# Nanobody mutations against a GntR-type HTH protein from Thermoanaerobaculum

The surface in question, on an HTH gntR-type domain-containing protein from Thermoanaerobaculum, is made of helical segments and loops, including the start of the chain. All structures and binding effects here are computed, and none is measured.

Target sequence: MNLNLDPTDPTPLWSQLAQRLRELVATGRLAPGDPVPSVRVLARQLTLNPATVSKALQALVAEGVFTVRRGEGTFVAPDPPRMSDQQRRQALAKAAFGYAVQARTLRASLGEAQDALAQQWAQLDQNRGEP

Starting nanobody: QVQLQESGGGLVQAGGSLRLSCAVSGIIFHELIMYWYRQAPGKQRELVAIIQVFGFTNYADSAKGRFTISRDNTKNTVYLQMDNLKPEDTAVYYCNAESVDGQYWGQGTQVTVSS

Modelled complex:
Amino acid sequence: MNLNLDPTDPTPLWSQLAQRLRELVATGRLAPGDPVPSVRVLARQLTLNPATVSKALQALVAEGVFTVRRGEGTFVAPDPPRMSDQQRRQALAKAAFGYAVQARTLRASLGEAQDALAQQWAQLDQNRGEP
Amino acid sequence: QVQLQESGGGLVQAGGSLRLSCAVSGIIFHELIMYWYRQAPGKQRELVAIIQVFGFTNYADSAKGRFTISRDNTKNTVYLQMDNLKPEDTAVYYCNAESVDGQYWGQGTQVTVSS
């Protein structure tokens, strides 16, 4: 199983794992109500220390992305928390600034940068619903 | 007692489609890596498709673009949708479940593709 975790990245592995799991929820690969494998299973399959996996899952439960059903395990929450509109706009603006800097470094026009983004956006939709 | 039961095989004309199912009981299904293998007469068993715990998939070159593996964790079932079938797809198809404790095999289902 490949979640693109990088032990040489200064970001802690538990934080990287938490971010990858958030992305699976955000893209619909993990749907509301879906079961999440146990710490033991994830640690074995990802070749991670169980404490690392436990910390990632606890963070996602605290964040409201996952929920614990007593006696049944961990699941994707039925209604994950939403950012405020302001928080969402700020996060999007930050990401867009980073992309714009890179595009300008490559001497791309605005239109060129927009087209590349649209193409990648369309590709995400095609890959999500297909094997 | 872990059990894997394949179904959906049969005889189909070239160009046709079949959907295989593998129902799993006796083990926590959503924690399993699921595989489809096939074995034609006189040939070695070969991997066809893989679906991992979070739904990531891999396919053998012979299956890419024609076969789709999927899973339904609410029904404890893995599927293999086979489209544009060819006579060389004729084989016994086996599902396999990999858990942290070992691997389990089904009995297989026959798929026969006629010209």
């Amino acid at each position: 199983m490949n979640l693109n975790l990088d032990p040489t990245d200064p970001t802690p592995l538990w934080s990287q794992l938490a971010q990858r799991l958030r992305e699976l929820v955000a893209t619909g690969r993990l749907a509301p109500g879906d079961p999440v494998p146990s710490v033991r299973v994830l640690a074995r399959q990802l070749t991670l220390n169980p404490a690392t996996v436990s910390k990632a899952l606890q963070a996602l439960v605290a964040e409201g992305v996952f929920t614990v059903r007593r006696g049944e395990g961990t699941f994707v929450a039925p209604d994950p928390p939403r950012m405020s509109d302001q928080q969402r706009r700020q996060a999007l603006a930050k990401a867009a600034f980073g992309y714009a800097v890179q595009a300008r470094t490559l001497r791309a026009s605005l239109g060129e940068a927009q087209d590349a983004l649209a193409q990648q956006w369309a590709q995400l939709d095609q890959n999500r619903g297909e094997p | 007692q872990v059990q894997l039961q394949e179904s959906g095989g049969g005889l189909v004309q070239a160009g046709g489609s079949l959907r295989l199912s593998c129902a799993v009981s006796g083990i926590i299904f959503h924690e399993l890596i699921m595989y489809w293998y096939r074995q034609a007469p006189g040939k070695q068993r070969e991997l066809v498709a893989i679906i991992q715990v979070f739904g990531f998939t891999n396919y053998a070159d012979s299956a890419k673009g024609r076969f789709t593996i999927s899973r339904d964790n609410t029904k404890n079932t893995v599927y293999l949708q086979m489209d544009n079938l060819k006579p060389e797809d004729t084989a016994v198809y086996y599902c396999n479940a990999e858990s942290v404790d070992g691997q389990y095999w089904g009995q297989g289902t026959q798929v026969t593709v006629s010209s």

On the target, helices contribute L21, L24, V41, L42, Q45 and L46, while loops contribute M1, N2, L3, R29, L30 and P35 to S38. Numbering is sequential along each chain, with no antibody scheme. Mutations are always in the nanobody, and each variant is made from and compared with the best design so far. The starting design cannot be placed reliably on the target.

## 1. I28T

I28T is predicted to be harmless, with no real gain. This CDR1 side chain becomes smaller and more polar, but the binding mode stays uncertain and the starting design is kept.

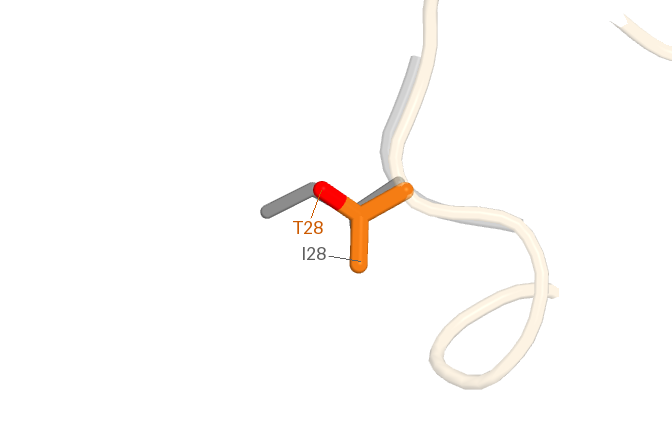
Nanobody mutation I28T, old side chain in gray and new in orange, with no target residue (blue in these close-ups) near enough to be drawn. In every panel, a dashed line is a polar contact in that particular model; the text follows the consensus of the predictions, so the two can differ.

## 2. F54W + G55E + D101P

Predicted binding is weaker with F54W + G55E + D101P. CDR2 gains a larger ring and an acid in place of a flexible glycine, while CDR3 gains a rigid proline. Neither design docks convincingly, so contacts cannot explain the loss.

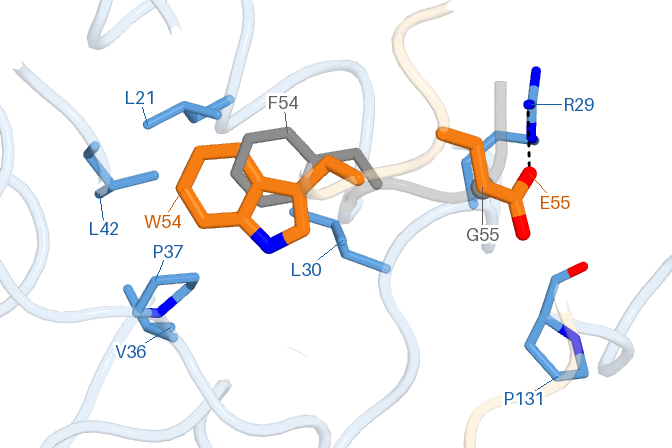
F54W and G55E, with target residues including L21, R29, L30, P37 and L42.

## 3. E31R + I33P + Y59K

E31R + I33P + Y59K is predicted to be harmful. It reverses a charge and removes a backbone NH in CDR1, and adds a positive charge in CDR2. No dependable interface emerges.

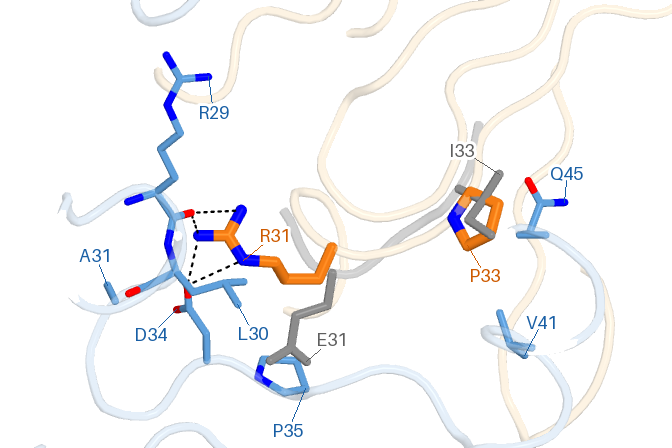
E31R and I33P near target R29, D34, P35, V41 and Q45, with the old binder laid onto the new pose.

## 4. H30M + Y59Q

H30M + Y59Q gives weaker predicted binding. Rings in CDR1 and CDR2 give way to flexible chains, and the nanobody's placement remains unresolved.

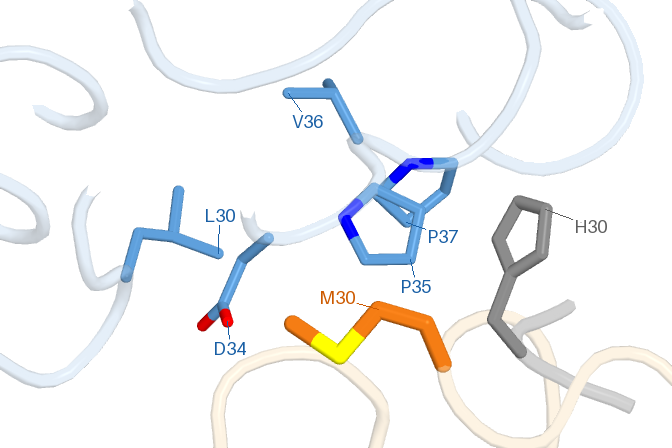
H30M beside target L30 and D34 to P37.

## 5. H30S + F54I + F56Y

The combination H30S + F54I + F56Y is predicted to be harmful. It shrinks CDR1 residue 30, and in CDR2 removes one ring and adds a hydroxyl to another. There are no trustworthy contacts to compare.

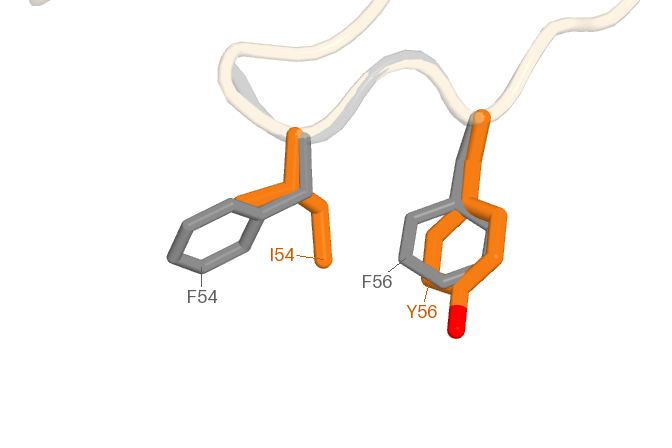
F54I and F56Y, with the old binder laid onto the new pose and no target residue within drawing range.

## 6. F54R + F56Y

With F54R + F56Y, predicted binding is weaker. Both CDR2 phenylalanines become more polar, one of them charged, and the nanobody still finds no definite site.

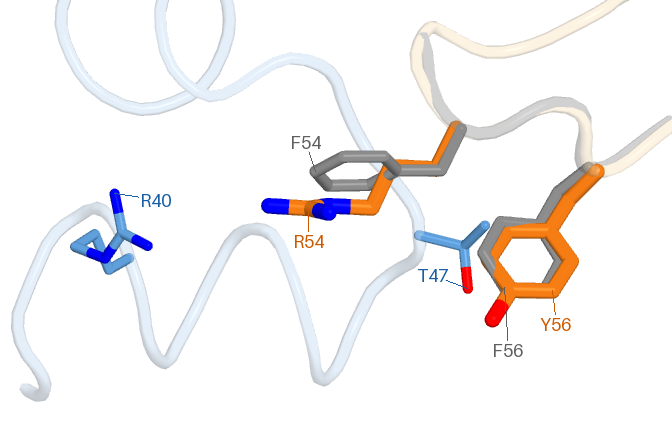
F54R and F56Y with target R40 and T47, the old binder laid onto the new pose.

## 7. F54V + F56L + Y59R

F54V + F56L + Y59R is predicted to be harmful. CDR2 loses its aromatic rings, though positions 54 and 56 stay hydrophobic. The modelled complex is too uncertain to show which change matters.

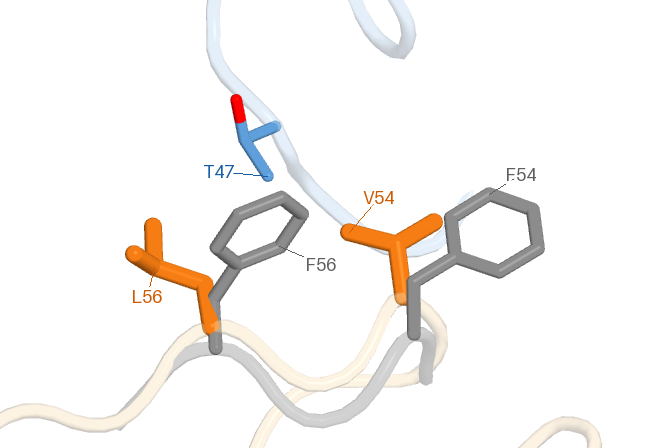
F54V and F56L with target T47, the old binder laid onto the new pose.

## 8. I33S + Q52V + V53M

Predicted binding weakens with I33S + Q52V + V53M. CDR1 loses a hydrophobic side chain and CDR2 becomes greasier, without settling how the proteins meet.

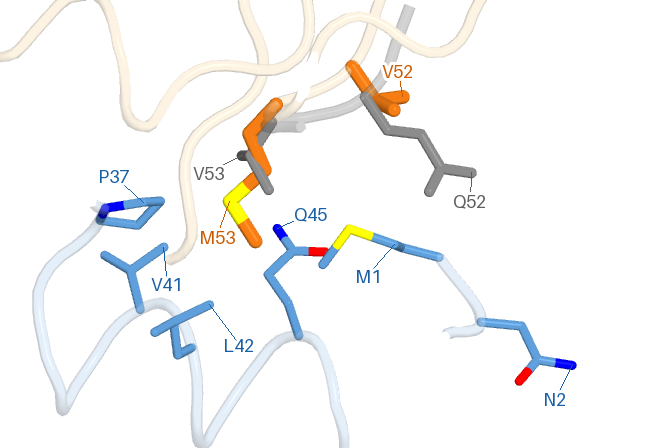
V53M and Q52V with target M1, N2, P37, V41, L42 and Q45.

## 9. I33Y + Q52H + F54I

I33Y + Q52H + F54I is predicted to be harmful. Rings appear at positions 33 and 52 and one disappears from 54, with no reliable contacts before or after.

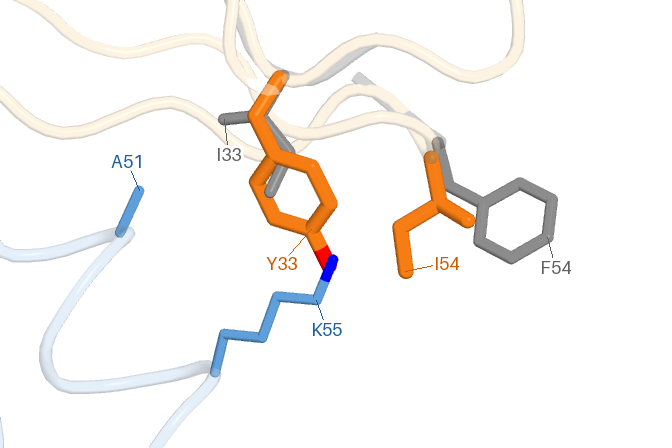
F54I and I33Y with target A51 and K55, the old binder laid onto the new pose.

## 10. I33F + Q52R + Y59W

I33F + Q52R + Y59W yields weaker predicted binding. Larger side chains across CDR1 and CDR2 leave the docking ambiguous, and the starting design is still the best design so far.

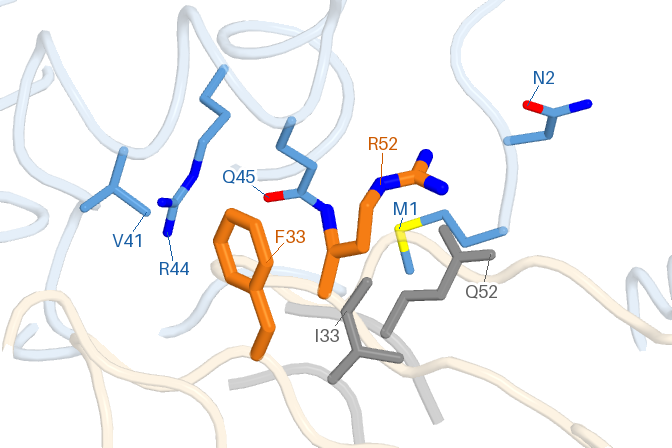
Q52R and I33F with target M1, N2, V41, R44 and Q45.

## 11. H30Y + L32A + S99G

H30Y + L32A + S99G is predicted to be helpful, and the nanobody now takes up a credible position. In CDR1, Y30 lies against target P35 and P37, plausibly because an aromatic face pairs well with proline rings. A32 only grazes target Q45, and G99 in CDR3 brushes target R44. These smaller residues may give the loops room to approach, but no mutation can be credited alone. All three are carried forward.

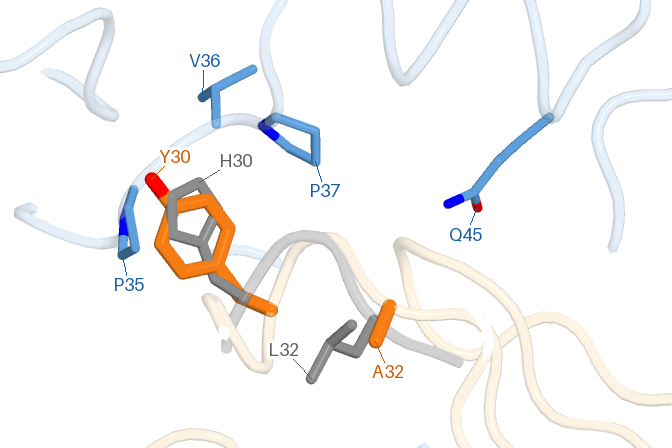
H30Y and L32A with target P35, V36, P37 and Q45.

## 12. A32F + G99S

Predicted binding is much weaker with A32F + G99S. The light contacts of A32 with target Q45 and of G99 with target R44 give way to an uncertain complex. Y30 is still present, so it is not sufficient in this setting. Crowding by the phenylalanine, lost flexibility at 99, or both could be responsible.

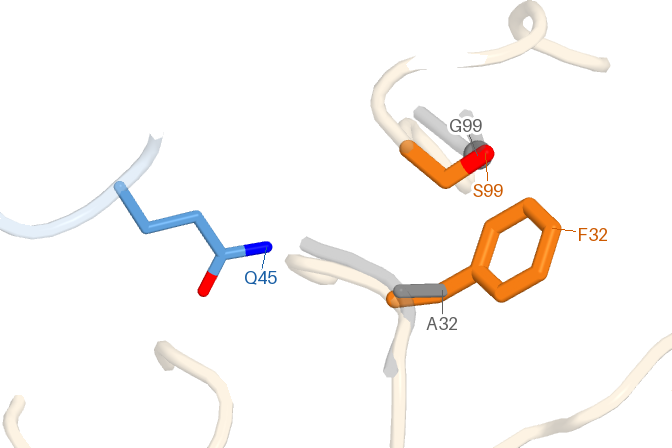
G99S and A32F with target Q45.

## 13. F54M

F54M is predicted to be very harmful. In the best design so far, F54 of CDR2 nestles among target L21, L24, L30, P37 and L42, and its backbone hydrogen-bonds to target R29. With methionine, the whole binding mode becomes doubtful. This single mutation suggests that hydrophobicity alone is not enough, and that the patch suits the broad, rigid phenyl ring.

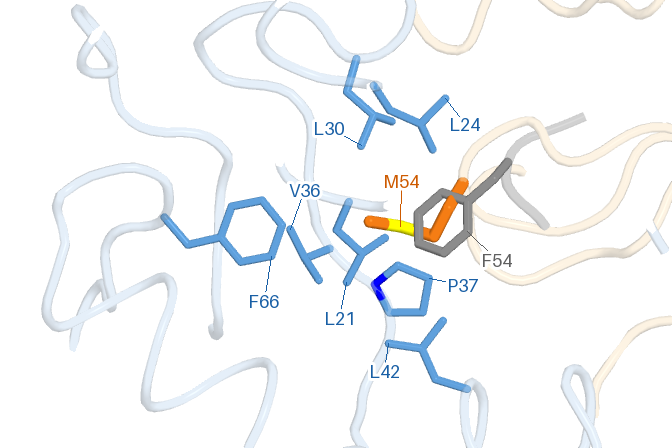
F54M among target L21, L24, L30, V36, P37, L42 and F66.

## 14. Q52K + G55L + V100T

Q52K + G55L + V100T gives stronger predicted binding and is carried forward. In CDR2, Q52 hardly reached target Q45, whereas the longer K52 hydrogen-bonds to its backbone. L55 rests against target R29, replacing the backbone hydrogen bond that G55 made to it. In CDR3, T100 has no lasting contact where V100 skimmed target R40 and V41.

The nanobody also shifts, bringing its V53 against target L42 and its F56 against target L46. The gain may owe as much to this reseating as to any one side chain.

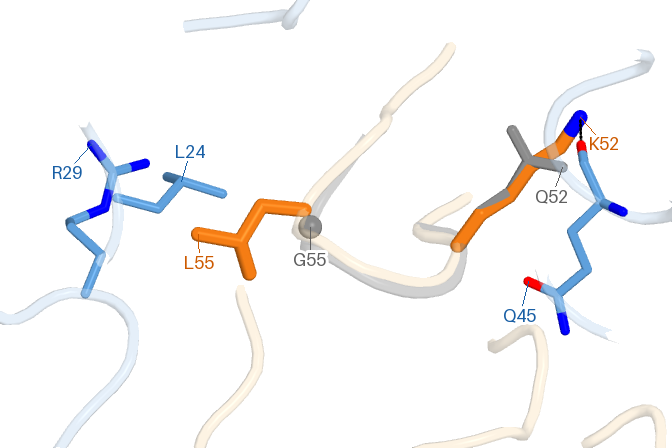
G55L and Q52K with target L24, R29 and Q45, the old binder laid onto the new pose.

## 15. F56I

F56I is predicted to be helpful and joins the best design so far. F56 in CDR2 lay against target L3 and L46, while I56 keeps only L3. A compact, branched side chain may fit this spot more comfortably, but the contacts do not explain the gain.

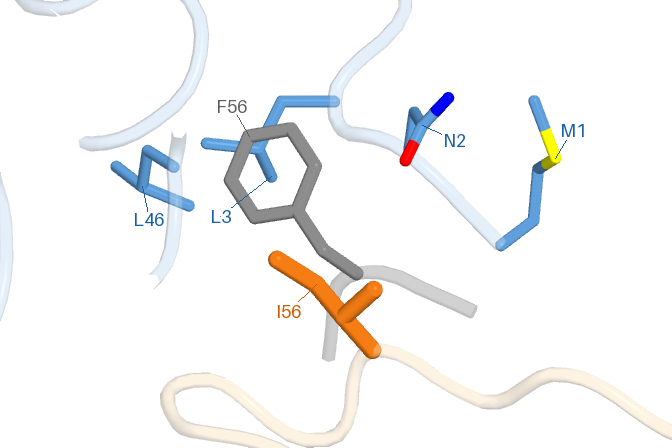
F56I with target M1, N2, L3 and L46.

## 16. I28T + L55D

Predicted binding is stronger with I28T + L55D, and both are kept. Position 28 makes no consistent target contact with either residue. L55 has by now lost its hold on target R29, and D55 just reaches that arginine.

Opposite charges may help, as may removing hydrophobic groups that the interface does not use. I28T alone made no real difference earlier, but in a design with no settled position, so the credit cannot be assigned to D55.

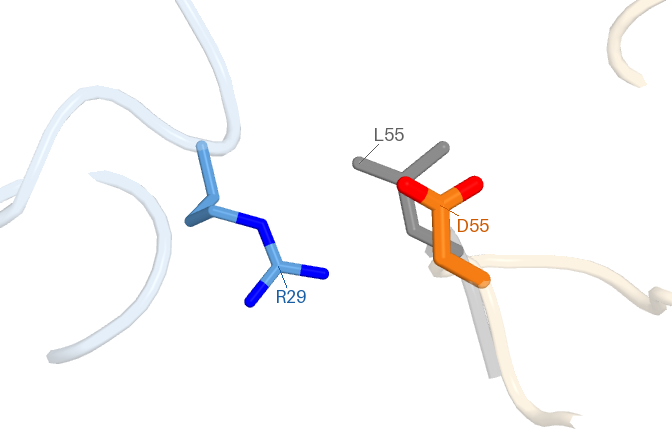
L55D beside target R29.

## 17. Y30V + E31D + F54V

Y30V + E31D + F54V is predicted to be severely harmful, and the nanobody loses its defined placement. Beforehand, Y30 covers target P35 and P37, and F54 occupies the leucine-rich patch. E31 leans on target P37 and V41, hydrogen-bonds to the backbone of target S38, and uses its own backbone to bond to target Q45.

Valines probably cover too little surface, and aspartate may be too short to reach S38. The loss echoes F54M, but the three effects cannot be separated.

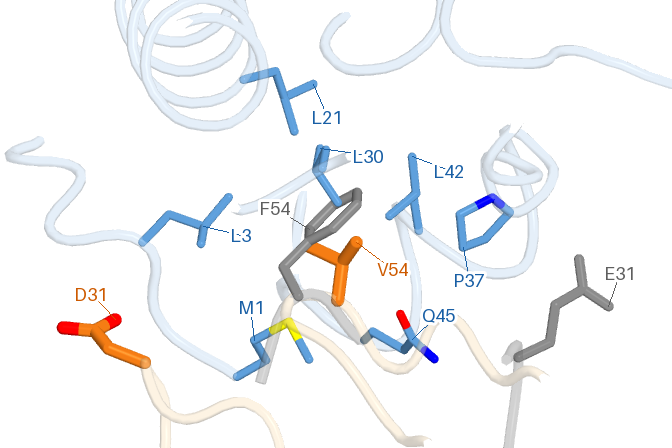
F54V and E31D with target residues including L21, L30, P37, L42 and Q45.

## The resulting design

The best design overall is variant 16, carrying I28T + H30Y + L32A + Q52K + G55D + F56I + S99G + V100T. Its predicted binding is far stronger than at the start, though confidence in the modelled interface is only moderate.

Final nanobody: QVQLQESGGGLVQAGGSLRLSCAVSGITFYEAIMYWYRQAPGKQRELVAIIKVFDITNYADSAKGRFTISRDNTKNTVYLQMDNLKPEDTAVYYCNAEGTDGQYWGQGTQVTVSS

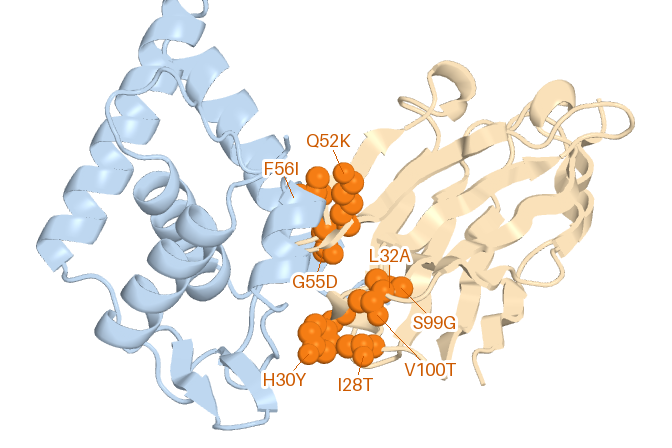
The final complex, with the target in pale blue, the nanobody in pale orange and side chains that differ from the start as orange spheres.

## What this target wants from a binder

The predictions favor an interface carried by CDR1 and CDR2. The clearest preference is for phenylalanine at nanobody position 54, against target L21, L24, L30, P37 and L42. Around it, the models place an aromatic Y30 on target P35 and P37, and E31 within hydrogen-bonding reach of the target S38 backbone. Compact hydrophobic residues complete the surface: I33 on target Q45, V53 on target P37, L42 and Q45, and I56 on target L3. The backbones of E31 and V53 also hydrogen-bond to target Q45.

Small residues at 32 and 99, lysine at 52 and aspartate at 55 are favored only as parts of combinations, and none is among the main final contacts. The predictions argue against replacing F54, even with another hydrophobic residue, against enlarging positions 32 and 99 together, and against shortening 30, 31 and 54 at once.